# Reshaping a helical minibinder against dihydroneopterin aldolase

The target was dihydroneopterin aldolase from Paraburkholderia, an enzyme of folate biosynthesis. The site combined the end of a helix, neighboring strands and several loops, offering hydrophobic side chains, exposed backbone and scattered charges.

Target sequence: MNVIDKNVLERPHLAASEMDVIFIEGFEGDTVIGIDPDELTTPQPVRIDLWAGVPHSHACDTDRIFDTIDYSKVHTALESLLATHKLQLLEALAETIAQMLLVDFGAHWVRVSLAKPRKFANVKAVGVTIERTVRWP

Starting binder, 64 residues: MNEKVIEYVLFILYAAIFQIKALLKSLKKASSKEEVRKARERFERNMKRYFRELKDFLEREAKQ

In silico complex, binder last:
Amino acid sequence: MNVIDKNVLERPHLAASEMDVIFIEGFEGDTVIGIDPDELTTPQPVRIDLWAGVPHSHACDTDRIFDTIDYSKVHTALESLLATHKLQLLEALAETIAQMLLVDFGAHWVRVSLAKPRKFANVKAVGVTIERTVRWP
Amino acid sequence: MNEKVIEYVLFILYAAIFQIKALLKSLKKASSKEEVRKARERFERNMKRYFRELKDFLEREAKQ
Repeated sequence: MNVIDKNVLERPHLAASEMDVIFIEGFEGDTVIGIDPDELTTPQPVRIDLWAGVPHSHACDTDRIFDTIDYSKVHTALESLLATHKLQLLEALAETIAQMLLVDFGAHWVRVSLAKPRKFANVKAVGVTIERTVRWP
Repeated sequence: MNEKVIEYVLFILYAAIFQIKALLKSLKKASSKEEVRKARERFERNMKRYFRELKDFLEREAKQ
């Protein structure tokens, strides 16, 4: 699976021509997460993939950072969150990342995928994927 | 076309409404001046972007 396939995502409330999506794919970090006894205090690797949609970005017309979501700042925020959160459940961490994108970065739509690679020896990864939008229901 | 213009404007305004609700929630939970300042700066940053997007779109539509 390649990056292009993941960037062609369904937007349940908007046509594809009405939204631009920025993404971070394959973010890897260590964090304390999970409820198993061996997970309670020892950092473990996690993988984060995220997509954040905004109305058709004027940044393409003006070449200005103010008209889109700054993925460098999102990356910095992810590193800080992994270092400072006190959550136990992957689902709760994924929700926190989604709310960060919606609230702090002003995204209209987000998808967040959060995984533990090799949690089981015979499994590549286990995890959660969530989608959230600010569109009126 | 008027309908497409209206839909685009509503698209931006819905994000603005979400940010207003998020600000109110943050202010209700705030327990320090630092938390209030962070909530205000975040709100202002997002609203400035939405306002610019709306202004530029409407100016482009006015030239057509």

The binder met this surface with two helices. From the first, F11, A15 and F18 lay against a patch including target M19, P55, L102, V103, H108 and V134. From the second, R45, N46, R49 and Y50 hydrogen-bonded to the target backbone from V103 to G106.

All structures and binding outcomes here were computed, not measured. Each design added mutations to the current lead, the best binder so far, and was compared with it.

## N46D/R52A

The modeled complex suggested that N46D/R52A loosened binding. On the binder's second helix, N46 had hydrogen-bonded to the backbone of target V103, while R52 engaged target F66 and formed a salt bridge with D67. Aspartate cannot donate a hydrogen bond as asparagine does, and alanine cannot pair with an acid. Either change might have been responsible, and the variant could not be placed reliably.

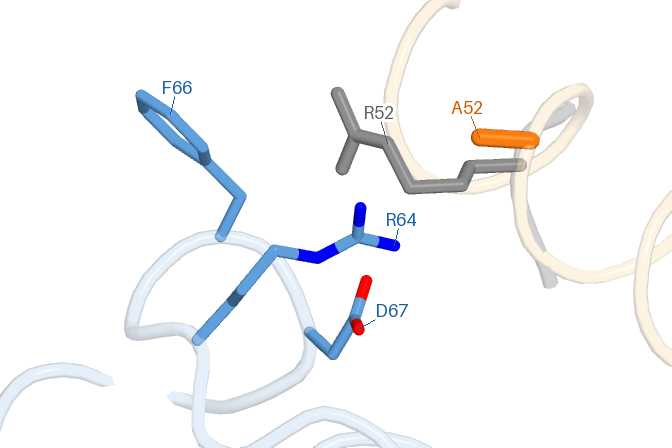
R52A overlaid on the earlier pose near target R64, F66 and D67, with the old side chain gray, the new one orange and target residues blue. Throughout, dashed lines are the polar contacts of just the one model drawn; a bond that most other predictions lack is treated as absent in the text.

## E53V/D56Y

The predicted verdict on E53V/D56Y was essentially unchanged binding. On the second helix, valine settled against target P55, which glutamate had only grazed. Tyrosine kept contact with target H58 but lost the aspartate's hydrogen bond. Gains and losses may have canceled, and the starting design remained the lead.

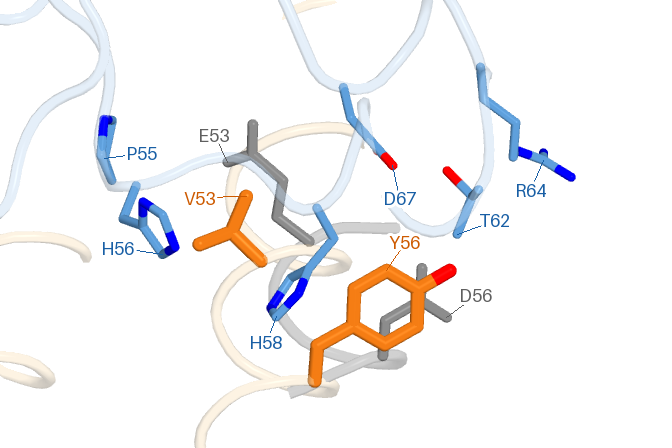
E53V/D56Y near target P55, H58 and D67.

## R42W

The R42W variant was predicted to lose affinity. The arginine, on the second helix, had rested against target V103 and D104 and formed a salt bridge with the latter. Tryptophan's rigid ring may have been too bulky there, although no dependable pose emerged to show it. The lead stood.

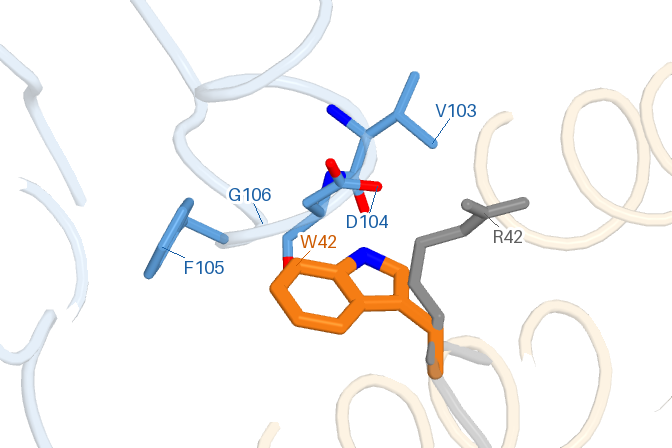
R42W overlaid on the earlier pose beside target V103 and D104.

## F11M/Y14D

For F11M/Y14D, the prediction was that binding improved. On the first helix, methionine preserved the phenylalanine's contacts with target M19 and P55 but gave up those with L14 and H108. Binder Y14 had leaned on target W136, whereas the aspartate formed salt bridges with target R11 and R135 and touched V134. An acid between two arginines was a plausible source of the gain, though this pair alone could not establish that. The design became the current lead.

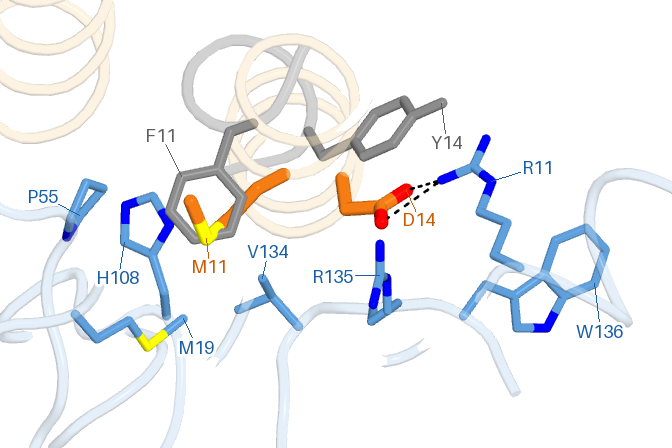
F11M/Y14D among target R11, M19, P55, H108, R135 and W136.

## R42L/R49K

With R42L/R49K in the binder, predicted affinity fell. Leucine still touched target V103 and D104, without the salt bridge. Binder R49 had hydrogen-bonded to the backbone of target F105 and G106, which lysine merely brushed. A guanidinium group can bridge adjacent carbonyls more readily than a lysine amine, so that loss may have mattered. Neither mutation was kept.

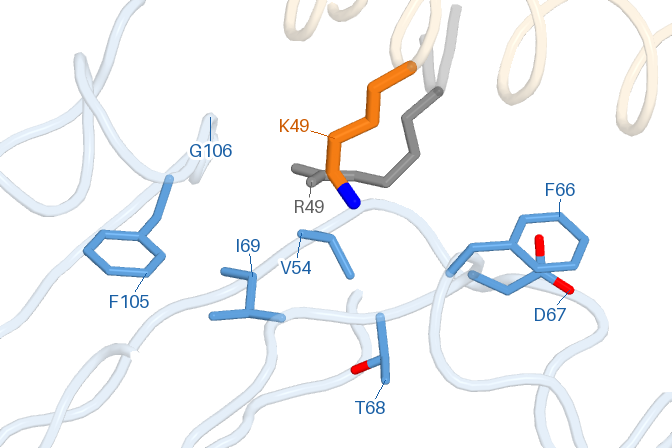
R49K near target F66, D67, F105 and G106.

## D14L/R42Y

Modeling suggested that D14L/R42Y greatly loosened binding. Leucine removed the binder's charge pairing with target R11 and R135, and tyrosine put another large ring at the position facing target V103 and D104. Both were plausible liabilities, but with no trustworthy placement their effects could not be separated. The pair was dropped.

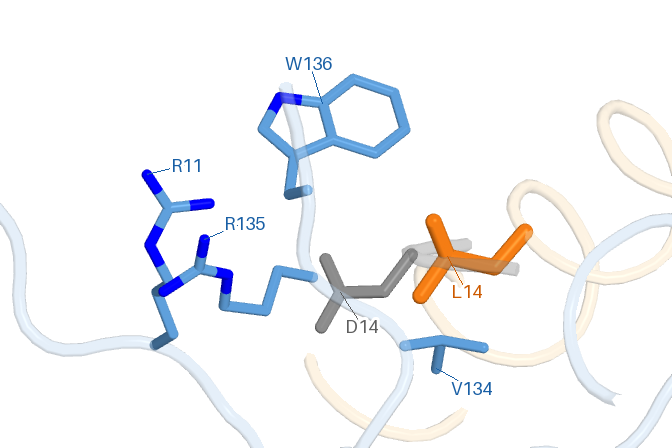
D14L near target R11, V134, R135 and W136.

## M11F/I17L

The computed verdict on M11F/I17L was little change in binding. Restoring phenylalanine recovered contacts with target L14 and H108. Further along the first helix, leucine reached target W136, where isoleucine had no steady contact in the lead. The extra contacts brought no clear advantage, so the lead was retained.

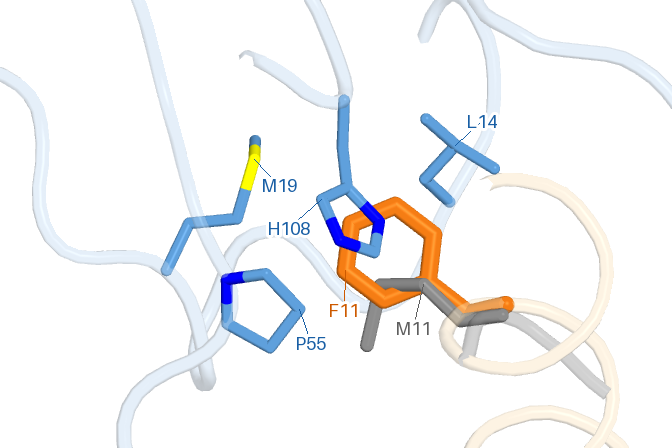
M11F against target L14, M19, P55 and H108.

## I17L

The I17L variant was expected to keep about the lead's affinity, and was not adopted. Leucine again met target W136, while binder R52 again lost contact with target D67. Since the result was similar with either methionine or phenylalanine at binder position 11, Y14D was probably the main contributor to the earlier gain.

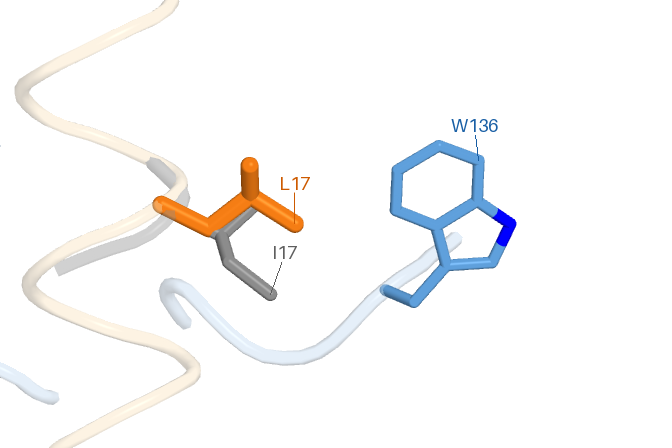
I17L beside target W136.

## F18M/Q19M

For F18M/Q19M, predicted binding worsened sharply. In the middle of the first helix, F18 had covered target L102, V103 and V134, and Q19 had hydrogen-bonded to the backbone of L102 and V103. Methionine offers neither a flat ring nor an amide donor, so two neighboring anchors may have gone together. The variant had no convincing pose and was set aside.

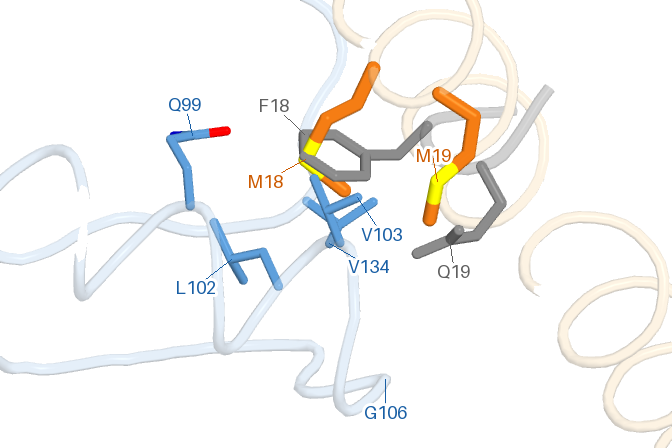
F18M/Q19M near target Q99, L102, V103 and V134.

## A15V/Q19M

When A15V/Q19M went into the binder, predicted affinity dropped steeply. Binder A15 had touched target H108, and a branched valine might have crowded that contact, though the complex was too uncertain to tell. This was another large loss involving Q19M, which cast suspicion on removing the glutamine without proving the case. The lead was unchanged.

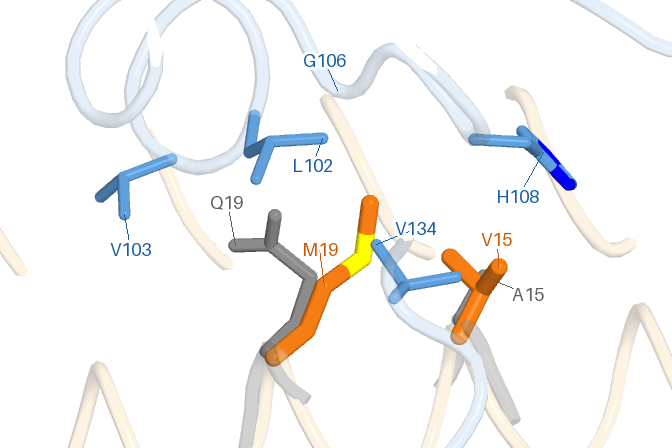
A15V/Q19M overlaid on the earlier pose near target L102, V103 and H108.

## K4Y/R42L

The model suggested that K4Y/R42L weakened binding. Near the binder's N-terminus, tyrosine made a hydrogen bond and close contact with target E18, which lysine had scarcely reached. Leucine again lay against target V103 and D104 without a salt bridge. R42L had now appeared in two unfavorable designs, but never alone, so its role stayed uncertain. Neither mutation was carried forward.

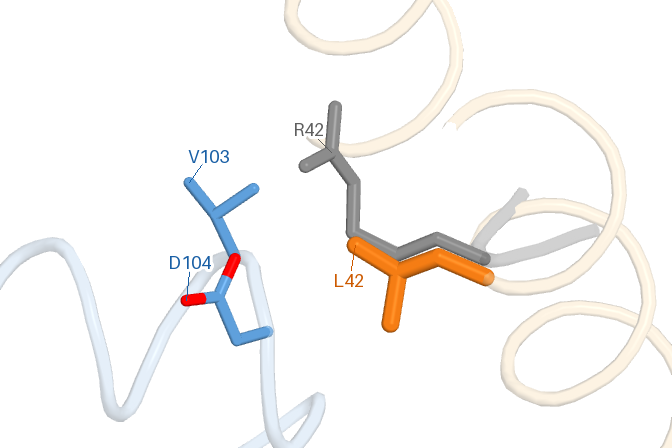
R42L against target V103 and D104.

## A15M/E61K

The predicted verdict on A15M/E61K was improved binding. Where alanine had touched only target H108, methionine also reached P55 and V134, suggesting room for a long, flexible side chain. Binder position 61 had no steady target contact before or after, although its charge reversal could have acted at a distance. Elsewhere, binder E7 gained a salt bridge with target R11, and binder Y8 met target H56 and S57. Both mutations entered the current lead.

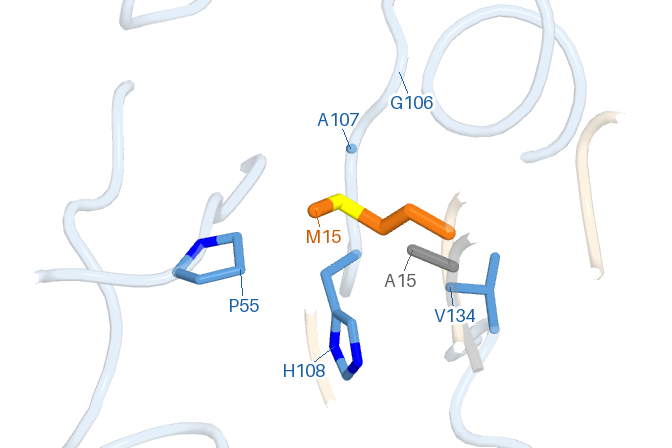
A15M among target P55, H108 and V134.

## Y8L/Q19R

The Y8L/Q19R variant was predicted to lose a great deal of affinity, and was discarded. The first helix's Y8 had lain along target P55, H56 and S57, a stretch that leucine might cover less well. Arginine can donate hydrogen bonds, but it is longer than glutamine and charged, and may not have fitted against the backbone of target L102 and V103. No reliable pose was available to test either idea.

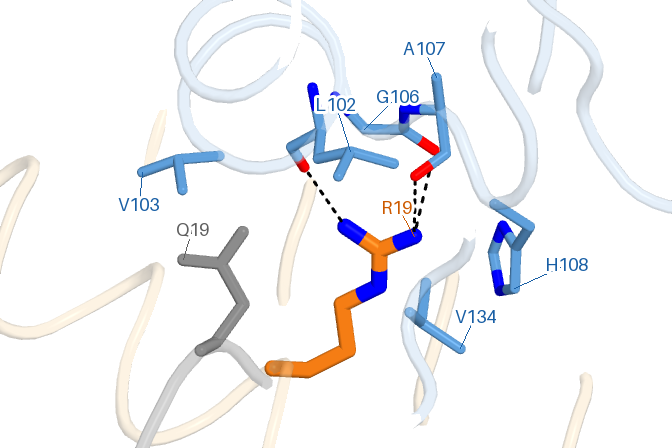
Q19R near target L102, V103, G106 and H108.

## F18Y/E53D

For F18Y/E53D, computed binding improved. Tyrosine kept the ring's contacts with target L102, V103 and V134, and its hydroxyl added a hydrogen bond to target Q99. Binder E53 had sat close to the like-charged target D67, whereas the shorter aspartate made no steady contact. The added bond and the eased repulsion could each have helped, and this became the current lead.

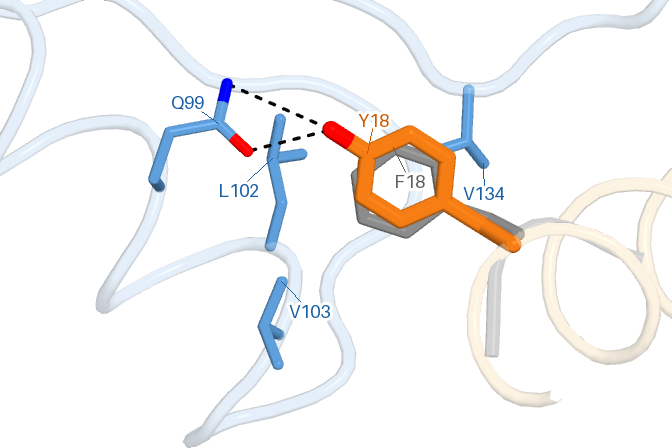
F18Y with target Q99, L102, V103 and V134.

## R42V

With R42V in the binder, predicted affinity rose, and the mutation joined the lead. Valine kept the contact with target V103 but gave up D104 entirely, while binder I6 gained contact with target L14. The salt bridge was therefore dispensable here, and its loss alone probably did not explain the earlier results at this position. A compact side chain may have let the helix seat better than leucine or the aromatics did, though those were tried in earlier leads.

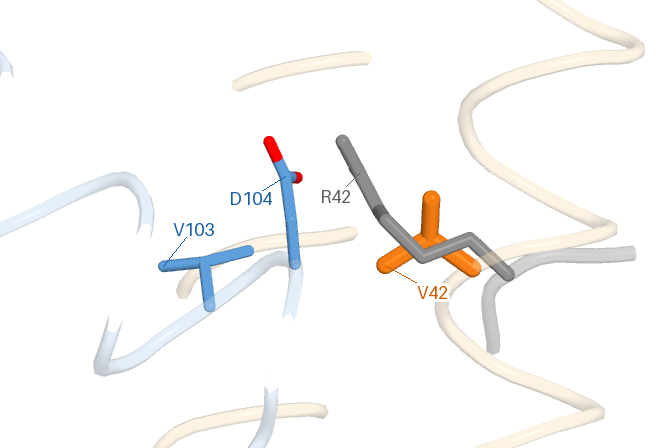
R42V beside target V103 and D104.

## Y50D

The modeled complex suggested that Y50D greatly loosened binding. The second helix's tyrosine had hydrogen-bonded to the backbone of target G106. Aspartate bonded to target H108 instead, the binder shifted, and binder E7 lost its salt bridges with target R11 and R135. The short acid apparently could not stand in for the tyrosine's reach and hydroxyl donor, and it was not kept.

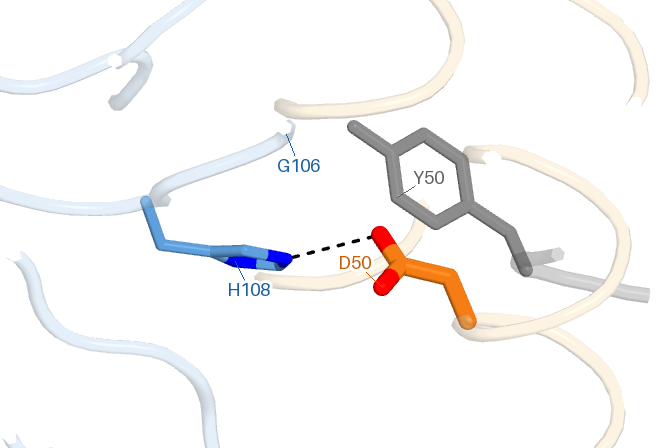
Y50D near target G106 and H108.

## The resulting binder

The best design overall carried F11M/Y14D/A15M/F18Y/R42V/E53D/E61K. It was predicted to bind far better than the starting design, with a confidently modeled interface.

Final sequence: MNEKVIEYVLMILDMAIYQIKALLKSLKKASSKEEVRKAREVFERNMKRYFRDLKDFLERKAKQ

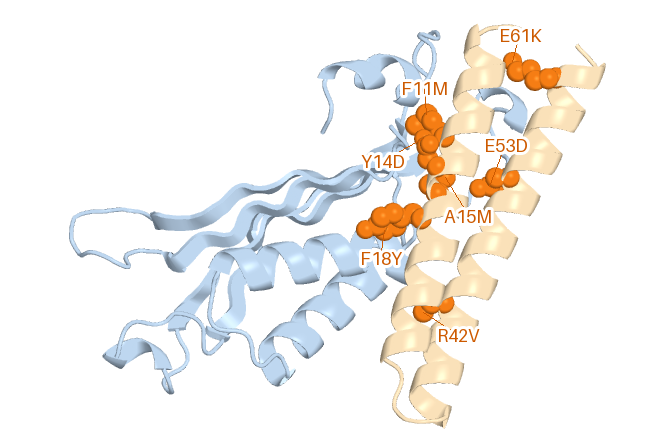
The final complex, with the target pale blue, the binder pale orange and side chains that differ from the start shown as orange spheres.

## What this target wants from a binder

The predictions favored a first helix that covered the hydrophobic patch and met the charges at its rim. That meant methionine or phenylalanine at binder position 11, a long, flexible methionine at 15, and tyrosine at 18 to reach target Q99. Acids at binder positions 7 and 14 complemented target R11 and R135. Several of these preferences came from paired mutations and remain inferences.

Along the target backbone from L102 to G106, the models favored keeping the binder's hydrogen-bond donors Q19, N46, R49 and Y50. Only Y50 was changed alone, but every design that replaced Q19 fared much worse. Binder position 42 did best with a small valine against target V103.

The predictions argued against large rings at binder position 42, an acid at 50 and, less directly, removing the acid at 14. Added contact at binder positions 17, 53 and 56 brought no clear predicted benefit.